Biochemist: The target is a MarR family protein from Streptomycetaceae: MVNLDTGAVLPVPKSRTPHTMDGPYTLNACTDDAPLYALALSGAEWAAIDWVRSRGGAGAAVRVSPAVVAADIHTTVTTAKNALARLVRLNVLLKTSPRSQVYQLNPRRFWEGSGDAQVRACRRLDPPAIVPDAKAVAAARKAAAKFAGSAAAEQEPPGPPGAGSTPTIGAGR

The starting minibinder is: GPSPAELLAAFRRKAATSDDATAVEEFAASILRYFARQARESGEPREYRQAGPQLVDDIFEYLELDAERQERRRRRHHHHH

The predicted pose of the binder on its target:
Amino acid sequence: MVNLDTGAVLPVPKSRTPHTMDGPYTLNACTDDAPLYALALSGAEWAAIDWVRSRGGAGAAVRVSPAVVAADIHTTVTTAKNALARLVRLNVLLKTSPRSQVYQLNPRRFWEGSGDAQVRACRRLDPPAIVPDAKAVAAARKAAAKFAGSAAAEQEPPGPPGAGSTPTIGAGR
Amino acid sequence: GPSPAELLAAFRRKAATSDDATAVEEFAASILRYFARQARESGEPREYRQAGPQLVDDIFEYLELDAERQERRRRRHHHHH
């Protein structure tokens, strides 16, 4: 097998697992990490993740400037700074050193490269687990309470087992 | 409108004279947006595409200097009480 010499930037590296077609959400279920959807990420925070990924940050450390991110995702510098800082607090982004402008997406959750390289990166870096902060926990509690209230107000007694049991109602009830 | 070289020079002057890091970065972001717009709309888009990476390098130089200034401030604060 030959690389065409420069193998420079592979747009979508081969994953060691086939479930990359399901997207990042299914990858998150394989560890003790909080799933991304539970972190109450803002639109700017999601855009910043994708920005870093697009620059190769799911396999390598990349230089990140809030001004560049802000310009590219169409927001203010303050918003971009706050998004990046929160992603670091959540361990979604890792800094290679505290003073550097170099970041990498946490290889526990994000990797666009060989699975062997990911395993080696995780063993060497021992990256922290992705954890919710107080904001994420508060948002989840608020959403659950609102959903439970709406479901209770709408809920009817189940019909007879044979007639009202459209299997599509999600088994939980 | 201003040339890419003029805007790069304007950024360097603002970075050298301003004490407000967020204002410097907002100025940089506005220049980057202008370059992106001109690269799409200008009859000479290569000039604007080439200027963007130069400005990005200047931004990172500024960020390193700003980080050094913040470290010196933290060291002085550490000795106050």

Structural biologist: All structures and effects on binding here are computed by a model, not measured.

Biochemist: What happens with tyrosine in place of the binder's Glu25, which touches target Val77 and forms a salt bridge with target Lys81?

Structural biologist: The design ranks far worse, and the model cannot place it reliably. Losing the charge pair probably matters, and the ring may fit poorly.

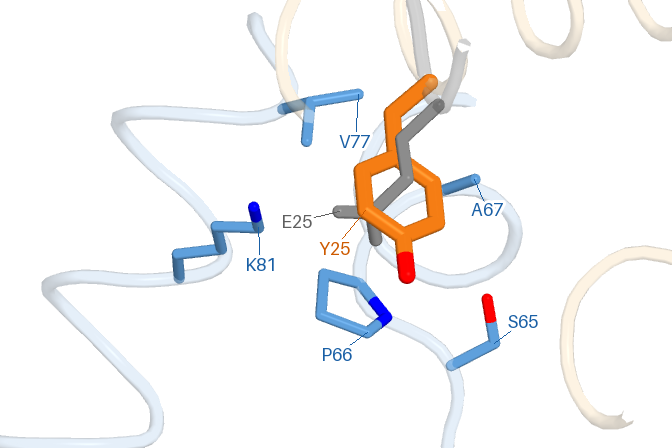
Tyrosine (orange) in place of Glu25 (gray), overlaid on the parent's pose, with target Ala67, Val77 and Lys81 in blue. Throughout, dashed lines are the polar contacts of just the one model drawn; only those that persist from model to model count as bonds in the text.

Biochemist: And proline in place of Asp57, which grazes target Arg63?

Structural biologist: That is predicted to impair binding severely, leaving no dependable pose. Proline likely disrupts the binder's third helix.

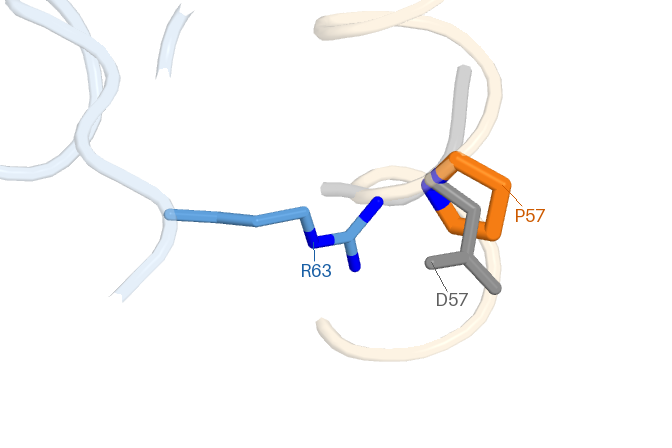
Proline in place of Asp57, overlaid on the parent's pose, with target Arg63.

Biochemist: Binder Phe60 rests against target Arg63, Val64, Ser65 and Gln101. What about tyrosine in its place?

Structural biologist: It ranks worse, and the docking becomes uncertain. This patch may not accommodate the added hydroxyl.

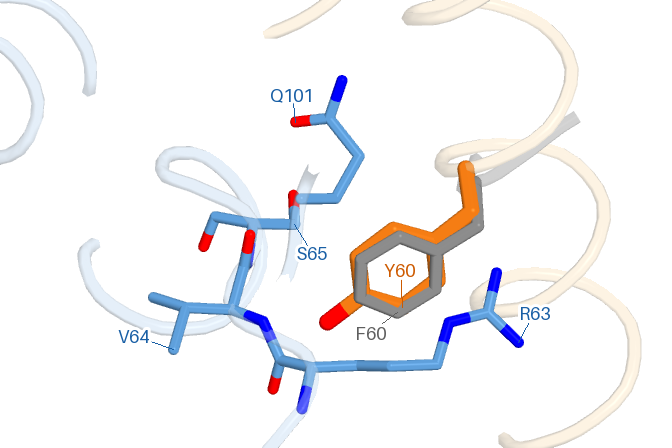
Tyrosine in place of Phe60, with target Arg63, Val64, Ser65 and Gln101.

Biochemist: Alanine in place of Leu63, which contacts target Ser65 and Gln101?

Structural biologist: Predicted binding is essentially unchanged, so leucine stays. Alanine keeps only the Gln101 contact, while binder Glu25 gains one with target Ala67. Leucine's bulk seems dispensable.

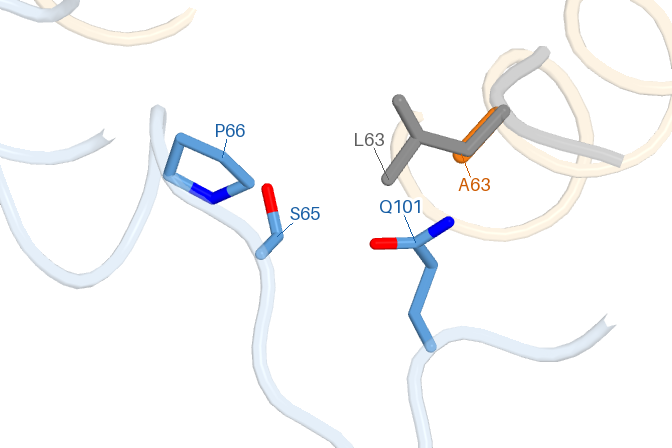
Alanine in place of Leu63, with target Ser65, Pro66 and Gln101.

Biochemist: Now tryptophan in place of Glu25, threonine in place of Phe60, and leucine in place of Arg33, which touches target Ala71 and hydrogen-bonds to Thr75's backbone?

Structural biologist: By the model, this design is much less likely to bind. No reliable pose emerges. Three interface residues change together, so none can be blamed alone.

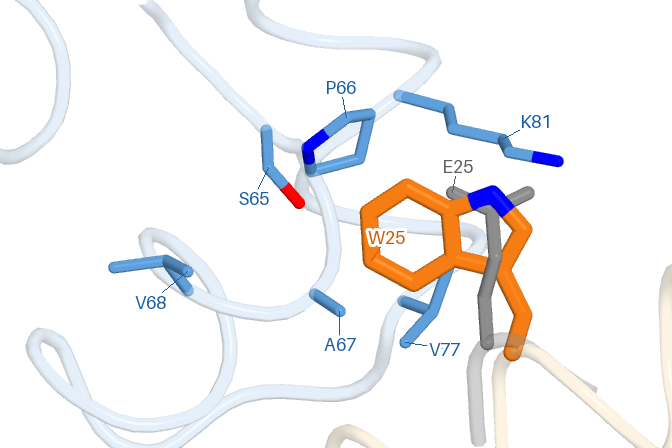
Tryptophan in place of Glu25, overlaid on the parent's pose, with target Ala67, Val77 and Lys81.

Biochemist: What about phenylalanine in place of Leu32, valine in place of Ile59 and tyrosine in place of Glu68?

Structural biologist: Leu32 lies against target Val68 and Ala71; Ile59 skims target Ser65, Ala67 and Val68; Glu68 brushes target Arg99. The combination ranks far worse, with its placement uncertain. Phenylalanine might crowd the target helix, but its effect isn't isolated.

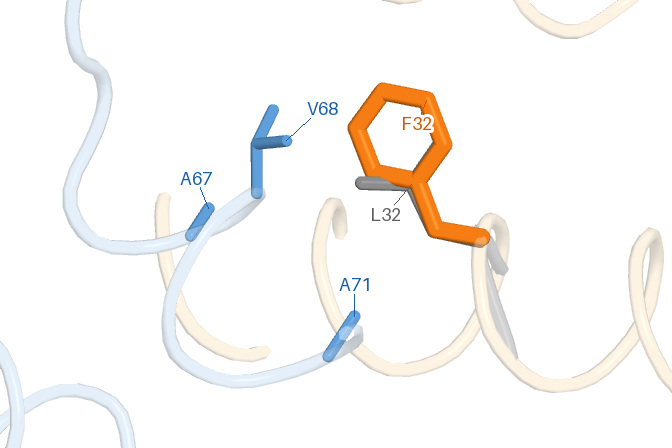
Phenylalanine in place of Leu32, overlaid on the parent's pose, with target Ala67, Val68 and Ala71.

Biochemist: Aspartate in place of Glu44, a binder loop residue without lasting target contact?

Structural biologist: This ranks better and becomes the parent for subsequent changes. Aspartate has no steady partner on the target either, so contacts don't explain the gain.

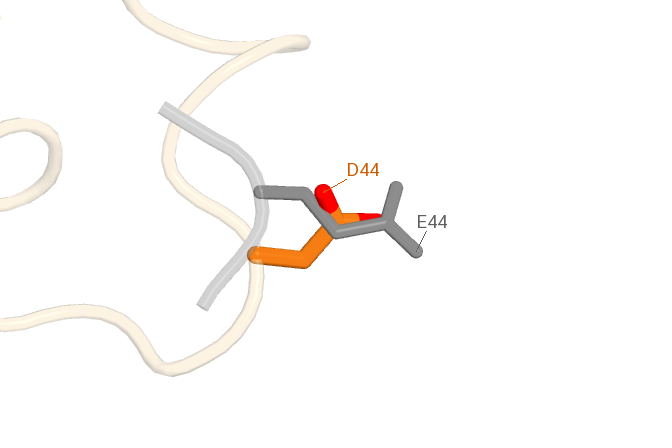
Aspartate in place of Glu44, with no target residue near enough to draw.

Biochemist: Binder Glu26 touches target Val77 and hydrogen-bonds to its backbone. How does methionine fare in its place?

Structural biologist: It is expected to hurt. Methionine still touches Val77, but the hydrogen bond goes, as does binder Glu25's contact with Val77. That bond probably helps seat the binder's second helix.

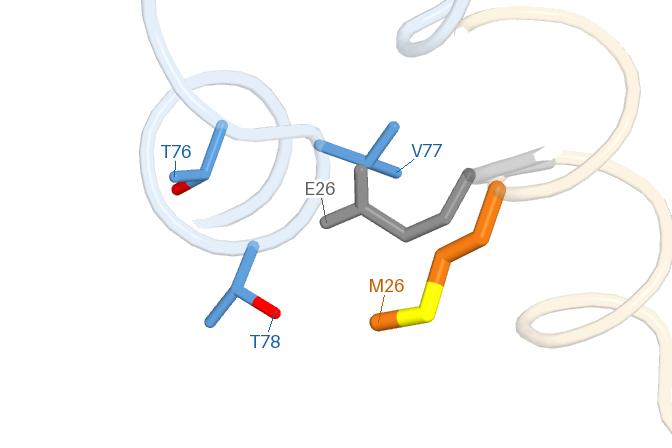
Methionine in place of Glu26, with target Thr76, Val77 and Thr78.

Biochemist: Next, valine in place of Ala29, arginine in place of Gly52 and arginine in place of His77?

Structural biologist: Of those, only Ala29 has a steady contact, with target Ala67. The design is a better predicted binder, and all three changes carry forward. Val29 reaches target Ala67 and Ala71. Arg52 forms a salt bridge with target Asp72, though near the target's positive Arg55, while Arg77 makes no lasting contact. Binder Arg33 gains a hydrogen bond to target Ala70's backbone. Fuller packing and the charge pair may both contribute.

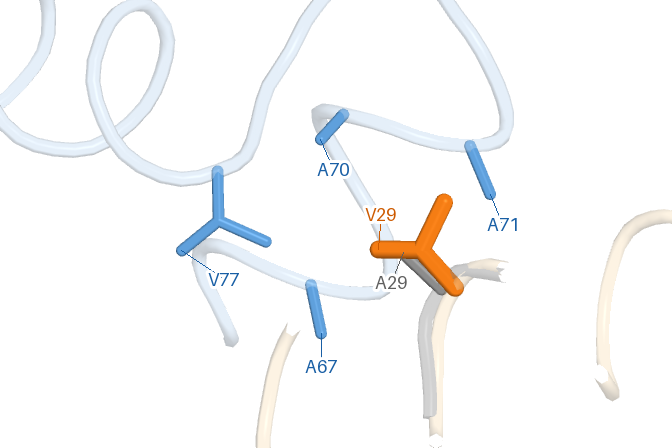
Valine in place of Ala29, with target Ala67, Ala70, Ala71 and Val77.

Biochemist: Leucine in place of Lys14, glutamine in place of Glu25 and alanine in place of Ser30?

Structural biologist: Only Glu25 engages the target beforehand, at Val77 and Lys81. The result ranks far below the parent. Glutamine keeps the Val77 contact without the salt bridge, and the other two remain uninvolved. The lost charge is a plausible cause, though not separated from the other changes.

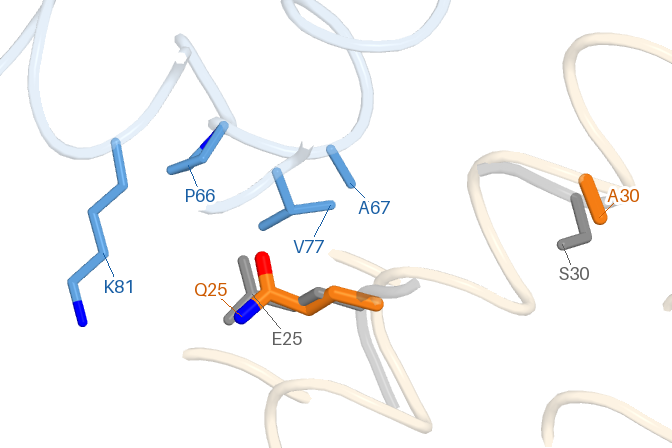
Glutamine in place of Glu25 and alanine in place of Ser30, with target Val77 and Lys81.

Biochemist: What about glutamate in place of Leu63, against target Ser65 and Gln101?

Structural biologist: It is predicted to improve binding, giving a new parent. Glutamate hydrogen-bonds to both residues and to target Ala67's backbone. Its carboxylate probably satisfies polar groups that leucine could only cover.

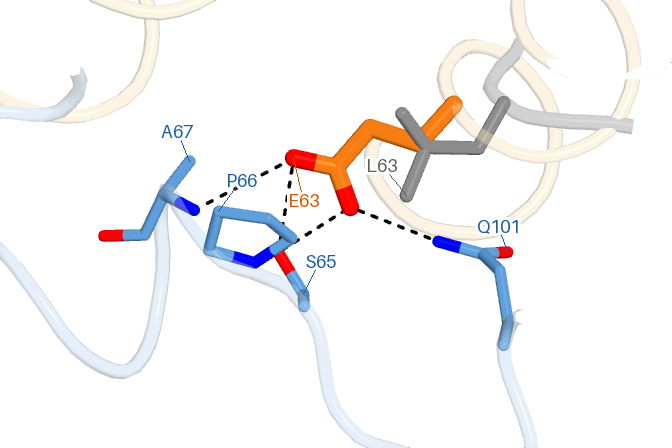
Glutamate in place of Leu63, with target Ser65, Ala67 and Gln101.

Biochemist: And arginine in place of that hydrogen-bonding Glu63?

Structural biologist: That makes a much poorer predicted binder. Arginine touches target Pro66 and bonds to target Gln101, as binder Glu64 and Phe60's backbone now do too. However, it loses the Ser65 and Ala67 bonds and approaches target Lys81, which likely repels it.

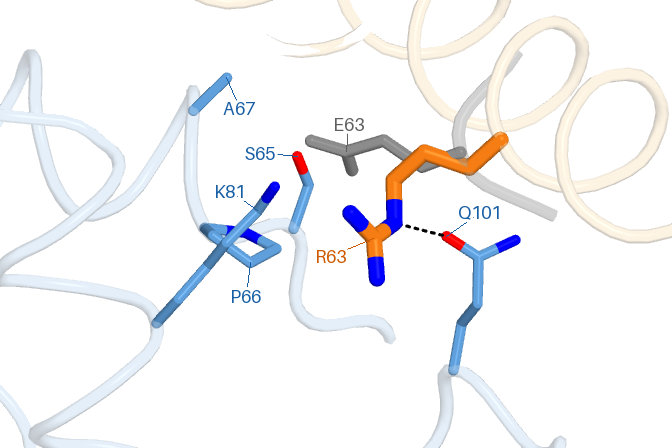
Arginine in place of Glu63, with target Pro66, Lys81 and Gln101.

Biochemist: Threonine in place of Glu64, which only brushes target Gln101?

Structural biologist: The ranking hardly moves, and the parent stays. Threonine hydrogen-bonds to Gln101, perhaps merely replacing a bond to water.

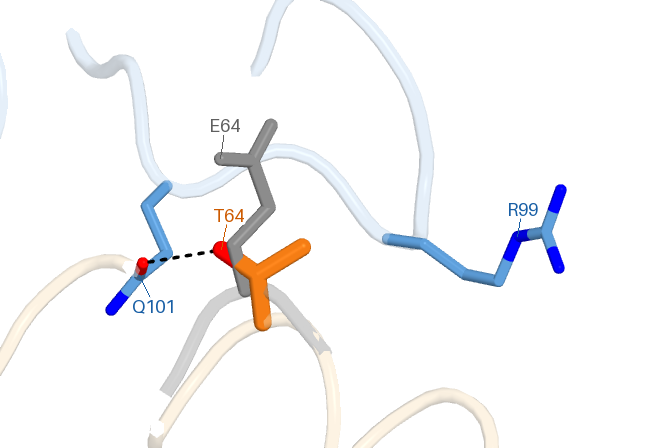
Threonine in place of Glu64, with target Arg99 and Gln101.

Biochemist: How about serine in place of Glu25, glutamine in place of Ala28 and arginine in place of Phe60?

Structural biologist: Glu25 pairs with target Lys81, Ala28 grazes target Ala67, and Phe60 covers the target loop around Val64. Together the changes are expected to hurt greatly. Ser25 keeps only target Val77, Gln28 rests on Ala67, and Arg60 meets target Arg63. The missing salt bridge, lost ring packing and repulsion between arginines could all contribute.

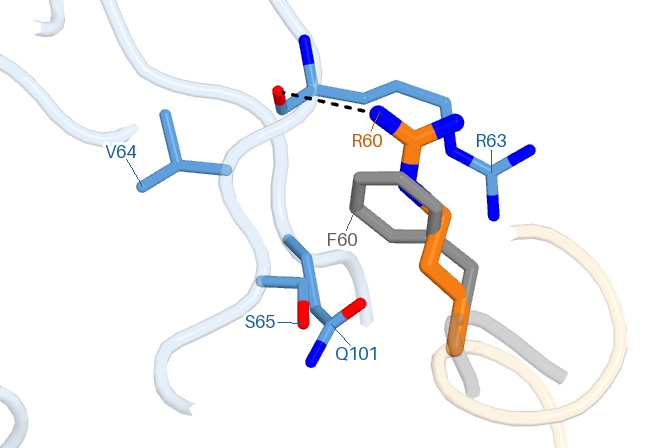
Arginine in place of Phe60, with target Arg63, Val64, Ser65 and Gln101.

Biochemist: Histidine in place of Glu63, the partner of target Ser65, Ala67 and Gln101?

Structural biologist: It ranks about level, so glutamate remains. Histidine bonds to Ser65 and lies against both Ser65 and Gln101; that packing may offset the lost bonds.

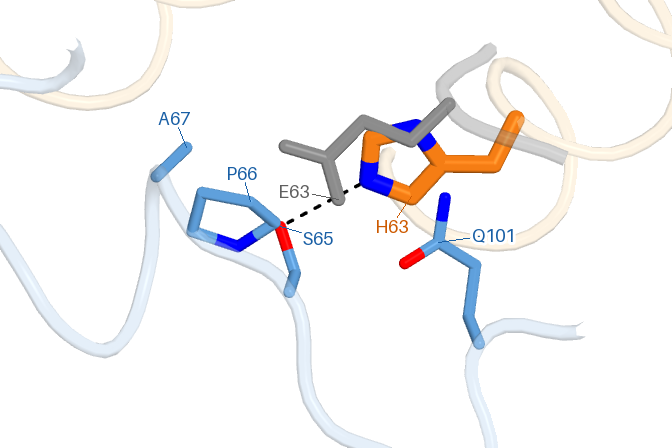
Histidine in place of Glu63, with target Ser65, Ala67 and Gln101.

Biochemist: And threonine in place of the same Glu63?

Structural biologist: The model finds it less likely to bind. Threonine bonds to target Ser65 and touches Gln101, but is probably too short to match glutamate's bonding or histidine's packing.

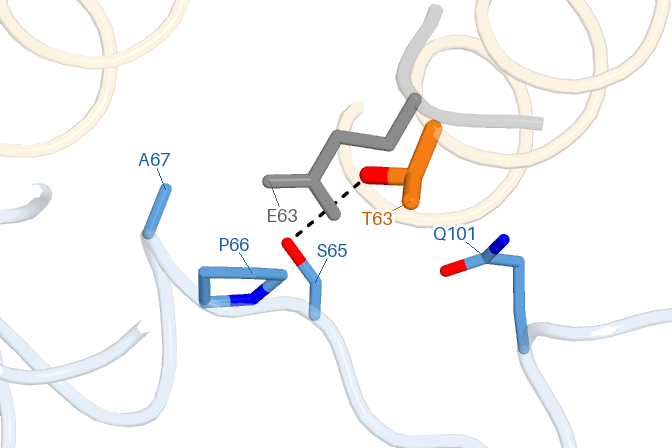
Threonine in place of Glu63, with target Ser65, Ala67 and Gln101.

Biochemist: Serine in place of Arg52, which pairs with target Asp72?

Structural biologist: Predicted binding stays about the same, and the parent is kept. Serine has no steady target contact, suggesting that this salt bridge adds little.

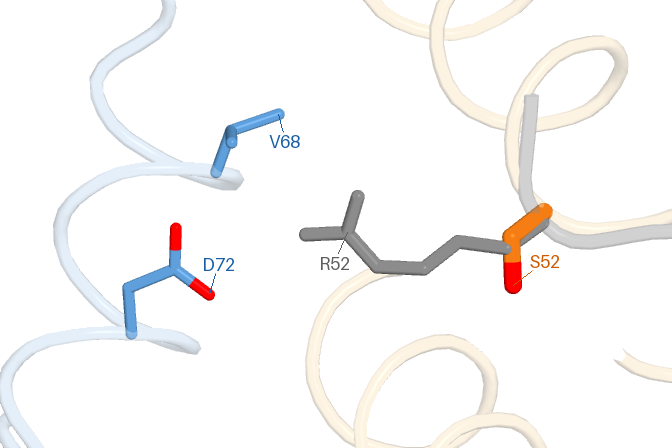
Serine in place of Arg52, with target Val68 and Asp72.

Biochemist: What about tyrosine in place of that salt-bridging Arg52?

Structural biologist: It too ranks alongside the parent and isn't adopted. Tyrosine just skims target Val68 and Asp72, so the position appears tolerant.

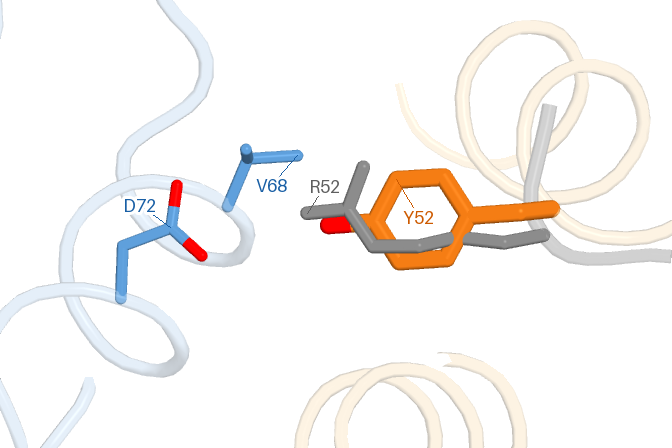
Tyrosine in place of Arg52, with target Val68 and Asp72.

Biochemist: Which design comes out best overall?

Structural biologist: The one carrying Val29, Asp44, Arg52, Glu63 and Arg77. It ranks far better than the start, with a confidently predicted interface: GPSPAELLAAFRRKAATSDDATAVEEFAVSILRYFARQARESGDPREYRQARPQLVDDIFEYEELDAERQERRRRRRHHHH

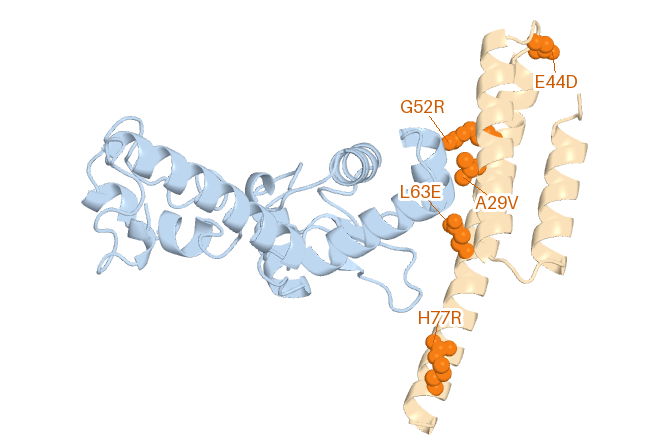
The final complex, with the target pale blue, the binder pale orange and side chains that differ from the start as orange spheres.

Biochemist: So what does this target want from a binder?

Structural biologist: On the binder's second helix, the predictions favor glutamate at 25 for target Lys81 and at 26 for target Val77's backbone. The favored design also sets modest hydrophobic residues, Val29, Leu32 and the third helix's Val56, against target Ala67, Val68 and Ala71, while Arg33 bonds to target Thr75's backbone. None of those four is varied alone.

On the third helix, the predictions favor phenylalanine at 60 and a polar residue with enough reach at 63, glutamate or histidine, for target Ser65 and Gln101. Binder positions 52 and 64 look permissive, and aspartate at 44 is preferred for reasons the contacts don't reveal.

They disfavor proline at 57, tyrosine at 60, methionine at 26, arginine or threonine at 63, and every design that gives up Glu25.